Reading a charged and aromatic patch on protein LacX

An arginine followed at once by a proline and two phenylalanines is the most distinctive feature of this site on protein LacX (plasmid-encoded), the target. It sets a positive charge beside greasy, aromatic surface, and a tryptophan, an isoleucine and several polar loop residues lie within the same footprint. The binder is a 73-residue helical miniprotein that meets the site with its first and third helices. Every structure and every outcome here is computed by a structure prediction model, and no assay has tested any of them. In each trial, replacements are made in the incumbent, meaning the best design so far, and the result is compared with it.

Target sequence: MTIELKNEYLTVQFKTLGGQLTSIKDKDGLEYLWQADPEYWNGQAPILFPICGSLRNDWAIYRPQERPFFTGLIRRHGFVRKEEFTLEEVNENSVTFSIKPNAEMLDNYLYQFELRVVYTLNGKSIRTEFQVTNLETEKTMPYFIGAHPAFNCPLVEGEKYEDYSLEFSEVESCSIPKSFPETGLLDLQDRTPFLENQKSLDLDYSLFSHDAITLDRLKSRSVTLRSRKSGKGLRVDFDDFPNLILWSTTNKSPFIALEPWSGLSTSLEEGNILEDKPQVTKVLPLDTSKKSYDITILN
Starting binder sequence: MSDEEYIKKYKKSLQRMVDYFEEERDEFSDEIKKLLDKLEDIAKNAKDEKDALEGFVILQELWFKVDEQKRKQ

Structure prediction before any mutation:
């Protein structure tokens, strides 16, 4: 089911499958969100829960030194992106989706949870708020969450990928970790310099020749995609997220994903105990954890 | 939960993981196959929390060995 929000600047669409964003158009009809061309990639803006990235061998361990002791299968990016969300509410400028676990989810992720996703359209900005509620009365719930919005690049007919750059809100000097596409893991100890006293990054398809770029050491909490020819673009603000993943496919796909993640794939030296995974968010019984990010259109 | 319920759930969970790895058994080294055999035995025969802890230790070794093998390939 498709849901729409509209104001004087933007028309924004969502779908109940995955509770996700599917379209951002300005008043001139320019589409900013990637439209899932299967030649390249058939996703758009999936929500990643209860993990973002991959676990070693797709398995989590829950409290192996305590009782009860269980394991669960959680494939890369978790399981909510493949599920129908409940449409809870549509207001003038907001839409709320929710999901609670089914039996298969509970076999693999031991927690009675509710994930609510609230999209709010104000001016040229779309705010996405993730509200993760622990419905357990006695268990503390570990989770990770990520956004995966992909944007057309180029945005404008006649432009090239290389006409675009990313501008970070601060001057950056940081490295990125080595990744292992064959397992989905990271080596956080084997790093390559990536940004060196620079505030911008010129886009080129070769950036993604080794798959995704993990920016786990940014000082910036805002990044802007913009054409130097048309001036069109967008800004992603991600104050609540420690990591930004840059991604496009290795076969020169006409998009770039700018992905705020609350955690990372399993690193080579860490184990599989979900509660001990670096950057985990823990939610006390009957409590709610909130994280949000914004997309602002620049036209 | 009772000790019996705990062990029953543990064995079910562990058997699912064993089945997951069994799909690729022929691709594993002899060392990994031996670890998987031990894990299969525990999945079928575990009776108490001591057996479950042994299963966890073997599982952790299996996971790191499989990861190591896949990185070399």
């Amino acid at each position: 089911m498709t849901i729409e929000l509209k104001n004087e600047y933007l028309t924004v669409q969502f779908k109940t499958l995955g509770g996700q964003l599917t379209s951002i158009k300005d008043k001139d009809g320019l589409e900013y969100l990637w439209q899932a061309d299967p030649e390249y990639w058939n996703g758009q803006a999936p929500i990643l829960f209860p993990i973002c990235g991959s676990l070693r061998n797709d398995w989590a361990i829950y409290r192996p030194q305590e009782r009860p002791f269980f394991t669960g299968l959680i494939r890369r990016h978790g399981f909510v992106r493949k599920e129908e969300f409940t449409l809870e509410e549509v207001n003038e400028n907001s839409v709320t989706f929710s999901i609670k676990p089914n039996a298969e989810m509970l076999d693999n992720y031991l927690y009675q949870f509710e994930l609510r996703v609230v999209y709010t359209l104000n001016g040229k900005s779309i705010r996405t708020e993730f509200q993760v509620t622990n419905l357990e009365t006695e268990k503390t719930m570990p989770y990770f969450i990520g956004a995966h919005p992909a944007f057309n690049c180029p945005l404008v007919e006649g432009e090239k990928y290389e006409d675009y750059s990313l501008e970070f809100s601060e001057v950056e000097s940081c490295s990125i970790p080595k990744s292992f596409p064959e397992t989905g893991l990271l080596d956080l100890q084997d790093r390559t310099p990536f940004l060196e006293n620079q505030k911008s990054l010129d886009l080129d398809y070769s950036l993604f020749s080794h798959d995704a770029i993990t920016l786990d050491r940014l000082k910036s909490r805002s990044v802007t995609l913009r054409s130097r020819k048309s001036g069109k673009g967008l800004r992603v603000d991600f104050d609540d997220f420690p990591n930004l993943i840059l991604w496009s496919t290795t076969n020169k796909s006409p998009f770039i994903a700018l992905e705020p993640w609350s955690g990372l794939s399993t690193s080579l030296e860490e184990g599989n105990i979900l509660e001990d995974k670096p950057q985990v968010t823990k939610v006390l019984p009957l409590d709610t954890s909130k994280k949000s990010y914004d997309i602002t259109i620049l036209n | 939960m009772s000790d019996e319920e705990y062990i029953k759930k543990y064995k079910k969970s562990l058997q699912r993981m064993v089945d997951y790895f069994e799909e690729e058994r022929d691709e594993f080294s002899d060392e990994i196959k031996k670890l998987l055999d031990k894990l299969e035995d525990i999945a079928k025969n575990a009776k108490d929390e001591k057996d479950a802890l042994e299963g966890f230790v073997i599982l952790q070794e299996l996971w790191f060995k499989v990861d190591e093998q896949k990185r070399k390939q």

1. Relative to the incumbent, here the starting design, would Y10V + Q60S + D67W be expected to raise or lower binding to the target? Prediction: Lower it, and by a large margin; the incumbent stays. Before the change, the binder's D67, near the end of helix 3, forms a salt bridge with the target's R56 and lies against it. Y10 on helix 1 makes only slight contact with the target's F69 and F70, and Q60 on helix 3 has no lasting contact. The triple variant has no reliable predicted placement, so its new contacts can't be read. A likely contributor is the loss of negative charge opposite R56, since tryptophan can't form a salt bridge, but the three replacements aren't separated.

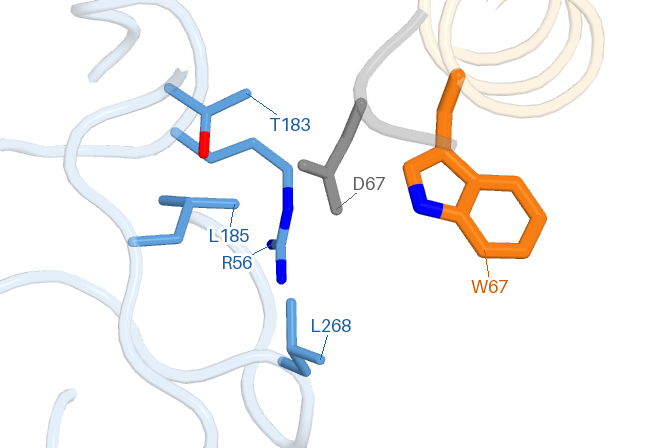
Close-up of D67W, with the old side chain in gray, the new one in orange and the target's R56, T183, L185 and L268 in blue. Only one of the repeated predictions is pictured each time, with dashes for its possible hydrogen bonds; the text goes by what most predictions agree on, which may be fewer bonds.

2. If I introduce E49A, does binding go down? Prediction: Yes, it drops, and the incumbent stays. E49 sits on helix 3, where it rests against the target's R67 and pairs with it in a salt bridge. Alanine is small and uncharged, so it can't keep that pairing. Losing it probably explains the drop, as this is the only replacement, though the model gives no dependable pose in which to check the new contacts.

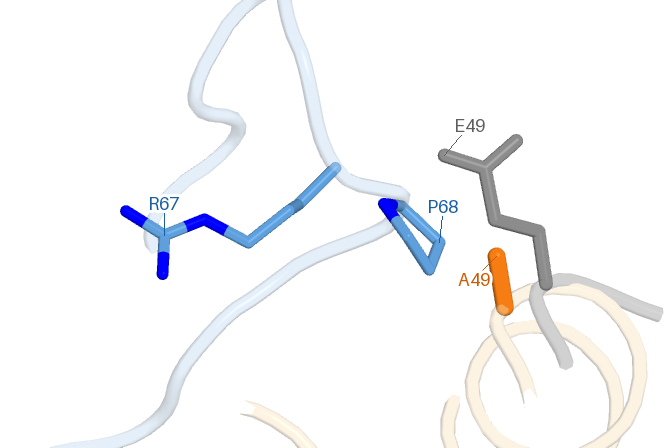
Close-up of E49A with the target's R67 and P68.

3. Does R16N + K70L weaken the interaction between the binder and the target? Prediction: Yes, it weakens the interaction, and the incumbent is kept. R16 on helix 1 hydrogen-bonds to the backbone of the target's D107 and to N108. K70, late in helix 3, lies against the target's T183. Asparagine is shorter than arginine and carries no charge, so it may not reach the same partners. Leucine also removes a charge at position 70. The trial can't say which change matters more, and the predicted pose is too uncertain to show what replaces the old contacts.

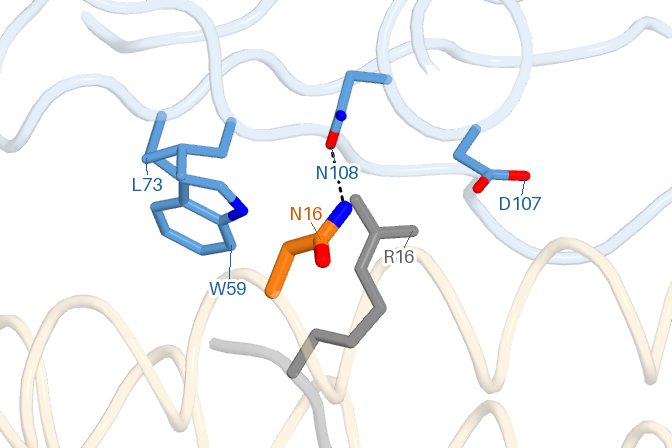
Close-up of R16N with the target's W59, L73, D107 and N108.

4. What consequence does Y10W + L53F have for the binding of the binder to the target? Prediction: None to speak of; binding is about the same, and the incumbent stays. Y10 on helix 1 only grazes the target's F69 and F70, while L53 on helix 3 has no steady partner. After the change, W10 and F53 both lie against F69. The model therefore gains aromatic contact without a predicted gain in binding, and the contacts don't explain why.

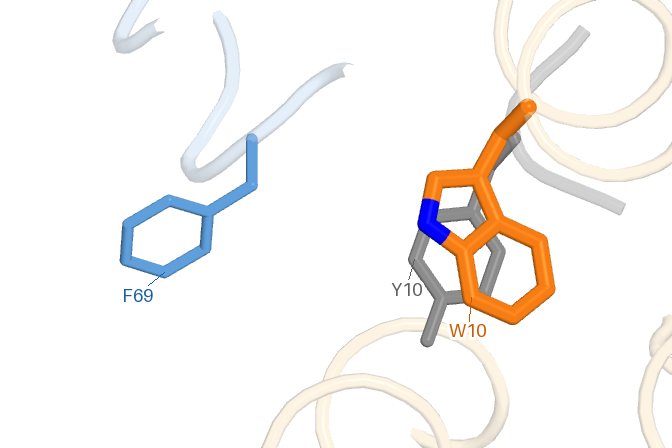
Close-up of Y10W with the target's F69.

5. Classify the effect of M17V + K70R on interface affinity: enhancing, neutral, or detrimental? Prediction: Enhancing, so this pair becomes the new incumbent. On helix 1, M17 rests on the target's W59 and T71, and the smaller V17 keeps both contacts. On helix 3, K70 gives up T183 while R70 hydrogen-bonds to the target's N57. Elsewhere, the backbone of the binder's S13 gains a hydrogen bond to T71, R16 settles against W59, and F56 reaches I273. Arginine can form several hydrogen bonds, which may help at position 70, but the pair was tried together and the credit can't be divided.

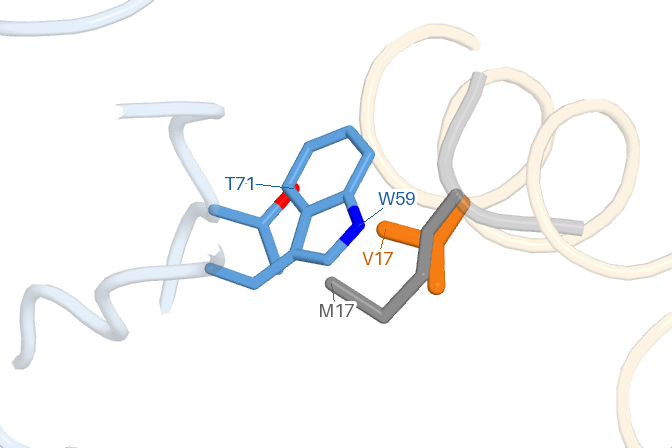
Close-up of M17V with the target's W59 and T71.

6. Relative to the incumbent, would Y20F be expected to raise or lower binding to the target? Prediction: Neither; it would likely leave binding about unchanged, and the incumbent stays. Y20 on helix 1 hydrogen-bonds to the target's D58 and lies against W59 and L73. F20 lacks the hydroxyl and so loses the hydrogen bond, but its ring keeps both hydrophobic neighbors. M1 also regains contact with F70. The ring seems to matter more than the hydroxyl here.

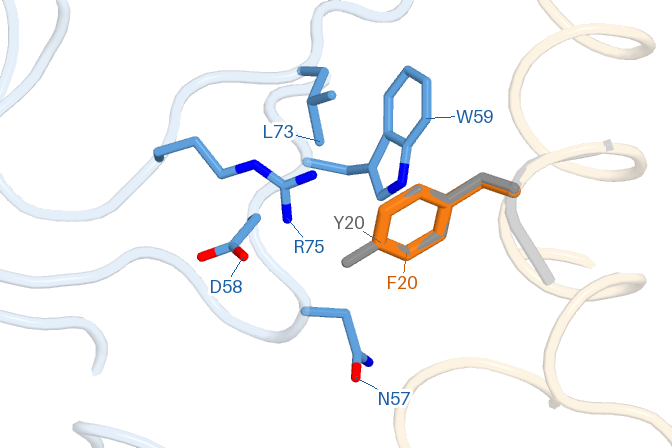
Close-up of Y20F with the target's N57, D58, W59, L73 and R75.

7. If I introduce D3E, does binding go down? Prediction: No, it holds about steady, and the incumbent stays. D3, at the start of helix 1, forms a salt bridge with the target's R67. E3 keeps the negative charge on a longer side chain, yet makes only light contact with R67, while R70 picks up contact with T183. The retained charge may be enough, or this one salt bridge may count for little; the contacts don't decide between them.

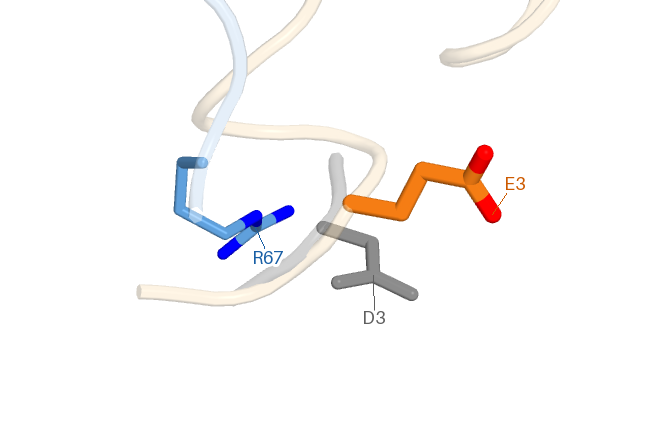
Close-up of D3E with the target's R67.

8. Does Y6H + V66E weaken the interaction between the binder and the target? Prediction: Yes, it weakens the interaction, and the incumbent stays. Y6 on helix 1 lies against the target's R67 and P68. H6 still touches R67 and adds a hydrogen bond to the backbone of P68. On helix 3, position 66 has only slight contact with N57 before and after. R70 gains T183, but the backbone of W63 loses its hydrogen bond to N57. Histidine offers a smaller, more polar ring than tyrosine, which may suit this partly greasy spot less well, though V66E could equally share the blame.

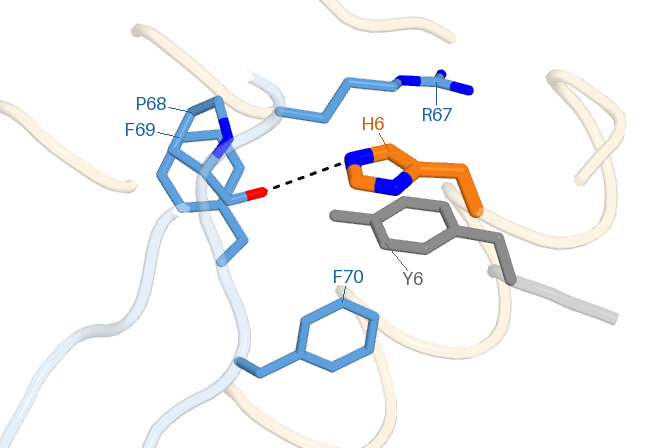
Close-up of Y6H with the target's R67, P68, F69 and F70.

9. What consequence does Y10L + D67E + R71D have for the binding of the binder to the target? Prediction: Binding becomes weaker, and the incumbent stays. L10 gains firmer contact with the target's F69. E67 keeps the salt bridge with R56 and adds contact with L185. R71, near the end of helix 3, starts out lying against F180 and L268, whereas D71 only brushes F180 and T183. F56 also loses I273. The clearest local loss is at 71, where a short acid offers less surface than arginine, but the trial doesn't isolate it.

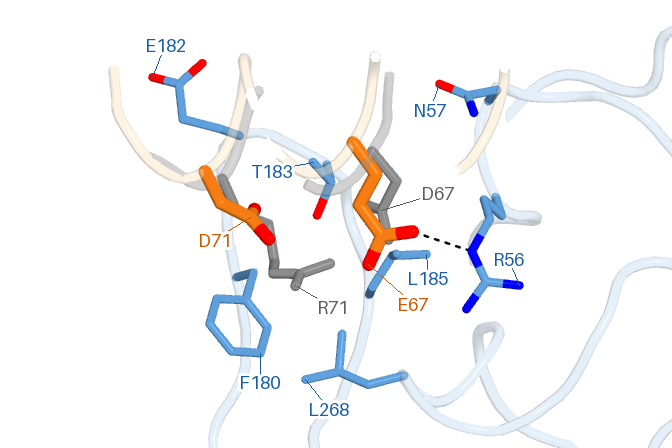
Close-up of D67E and R71D with the target's R56, N57, F180, E182, T183, L185 and L268.

10. Classify the effect of Y20V + V66I on interface affinity: enhancing, neutral, or detrimental? Prediction: Detrimental, so the incumbent stays. V20 holds on to the target's W59 but loses L73 and the hydrogen bond to D58. I66 touches N57 as lightly as V66 did. M1 gains F70 and R16 gains D107, while R16 loses W59 and V17 loses T71. Since phenylalanine at 20 leaves binding about level, the missing aromatic ring is a more likely cause than the missing hydroxyl, with V66I as a possible partner in the loss.

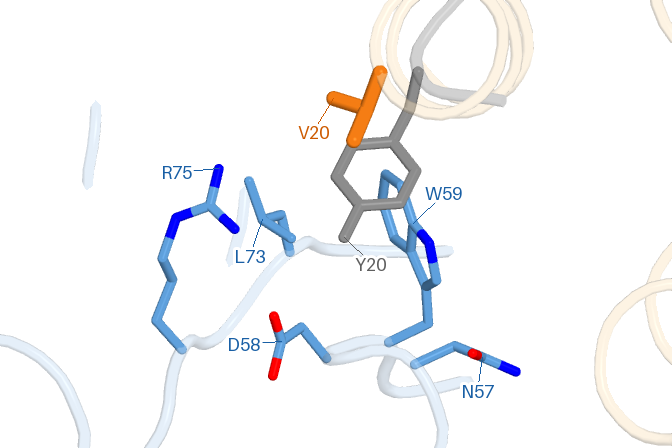
Close-up of Y20V with the target's N57, D58, W59, L73 and R75.

11. Relative to the incumbent, would W63L be expected to raise or lower binding to the target? Prediction: Raise it, by a large margin, and L63 is carried forward in the new incumbent. W63 on helix 3 lies against the target's W59, I61 and N272, and its backbone hydrogen-bonds to N57. L63 rests on N57, W59 and N272 instead. Its neighbor L59 takes up I61, and Q60 now reaches G271 and hydrogen-bonds to the backbone of N272, although R70 loses its hydrogen bond to N57. The smaller leucine may make room for these neighbors to engage.

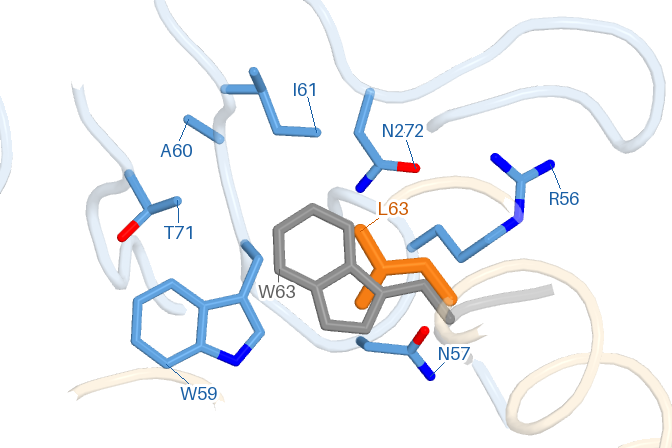
Close-up of W63L with the target's R56, N57, W59, A60, I61, T71 and N272.

12. If I introduce S13D + E49S + F56Y, does binding go down? Prediction: No, it holds about steady, and the incumbent stays. S13 on helix 1 touches F70 and has several hydrogen bonds with T71; D13 keeps most of these but loses the one to T71's side chain. S49 gives up R67 entirely. Y56 on helix 3 keeps I61 and I273 but loses P68. Serine can't replace glutamate's charge, so a loss might be expected at 49; the contacts don't show what offsets it.

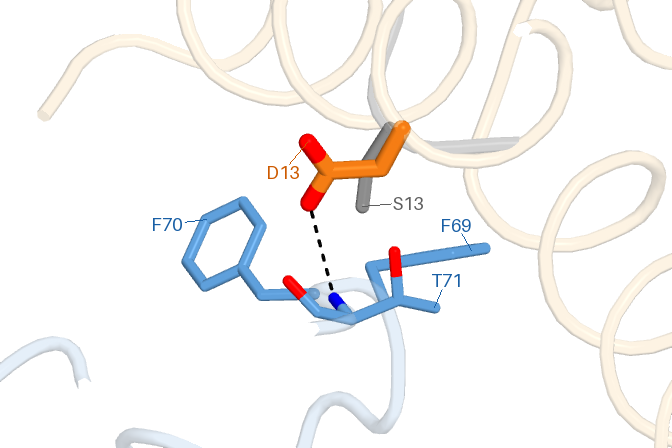
Close-up of S13D with the target's F69, F70 and T71.

13. Does E49D + A52G + F56L weaken the interaction between the binder and the target? Prediction: No, the interaction tightens, and all three replacements enter the new incumbent. D49 keeps the salt bridge with R67 and now also touches P68. G52, previously an alanine without steady contact, lightly meets P68 and F69. L56 stays on I61 and exchanges P68 and I273 for R63 and F69. L14 and L59 also reach F69, while Y6 and Y10 let go of it, and S13 trades a hydrogen bond to T71 for closer contact. The smaller side chains at 52 and 56 may allow a closer fit around F69, but the three effects aren't separated.

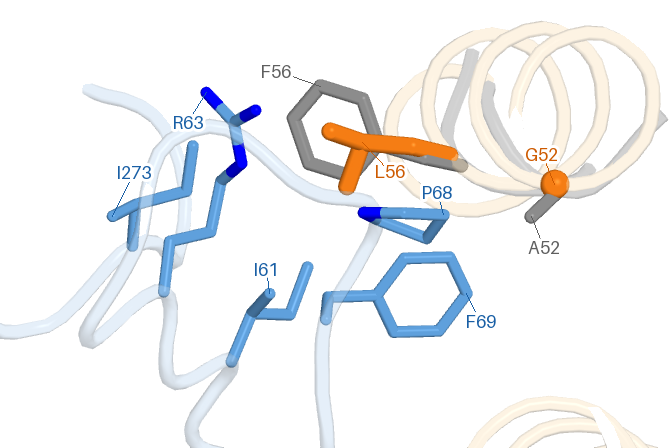
Close-up of F56L and A52G with the target's I61, R63, P68, F69 and I273.

14. What consequence does F21P have for the binding of the binder to the target? Prediction: Binding becomes much weaker, and the incumbent stays. F21 on helix 1 lies against the target's N57 and W59. P21 has no steady partner, and Q60, on the other helix, loses G271 and N272. Proline removes the aromatic ring and also tends to disrupt a helix, so either effect, or both, may be responsible.

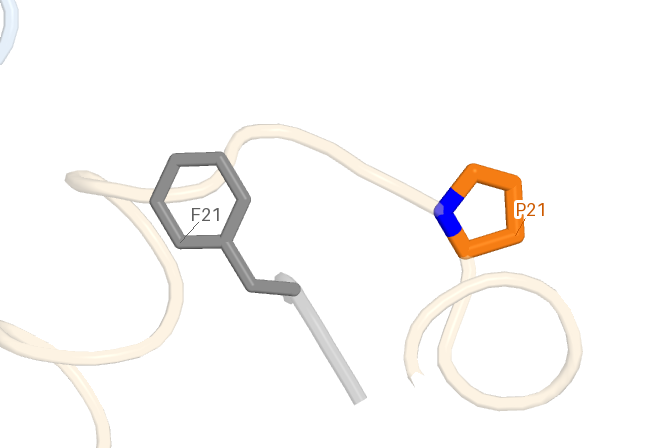
Close-up of F21P, with the old binder laid onto the new pose and no target residue close enough to be drawn.

The overall best is therefore the design that trial 13 produces. It differs from the start by M17V, E49D, A52G, F56L, W63L and K70R, and is predicted to bind far better than the start.

Final binder sequence: MSDEEYIKKYKKSLQRVVDYFEEERDEFSDEIKKLLDKLEDIAKNAKDDKDGLEGLVILQELLFKVDEQRRKQ

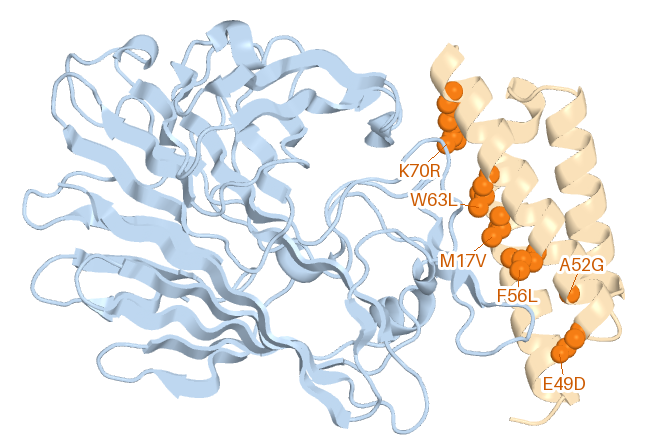
The whole final complex, with the target in pale blue, the binder in pale orange and the side chains that differ from the start as orange spheres.

What does this target want from a binder? The predictions favor two helices that surround the aromatic patch with fitted hydrophobic side chains and place charges at its edges. On helix 1, they favor an aromatic ring at 20, with or without its hydroxyl, and phenylalanine at 21 against N57 and W59. Valine works at 17 as part of an improving pair. R16 is best kept for D107 and N108, though its loss was only tried alongside another.

On helix 3, the clearest preference is leucine over tryptophan at 63. Leucine at 56 and glycine at 52 belong to an improving group, so their separate worth is unknown. An acid at 49 suits R67: alanine alone costs binding, though serine is tolerated in company. An acid at 67 suits R56, and arginine at 71 suits F180 and L268, but both lessons come from mixed trials.

The predictions advise against proline within helix 1, against trading the ring at 20 for a small aliphatic side chain, and against assuming that more aromatic bulk or one more contact must help. Position 10 shows why: tryptophan there gains F69 without any predicted benefit.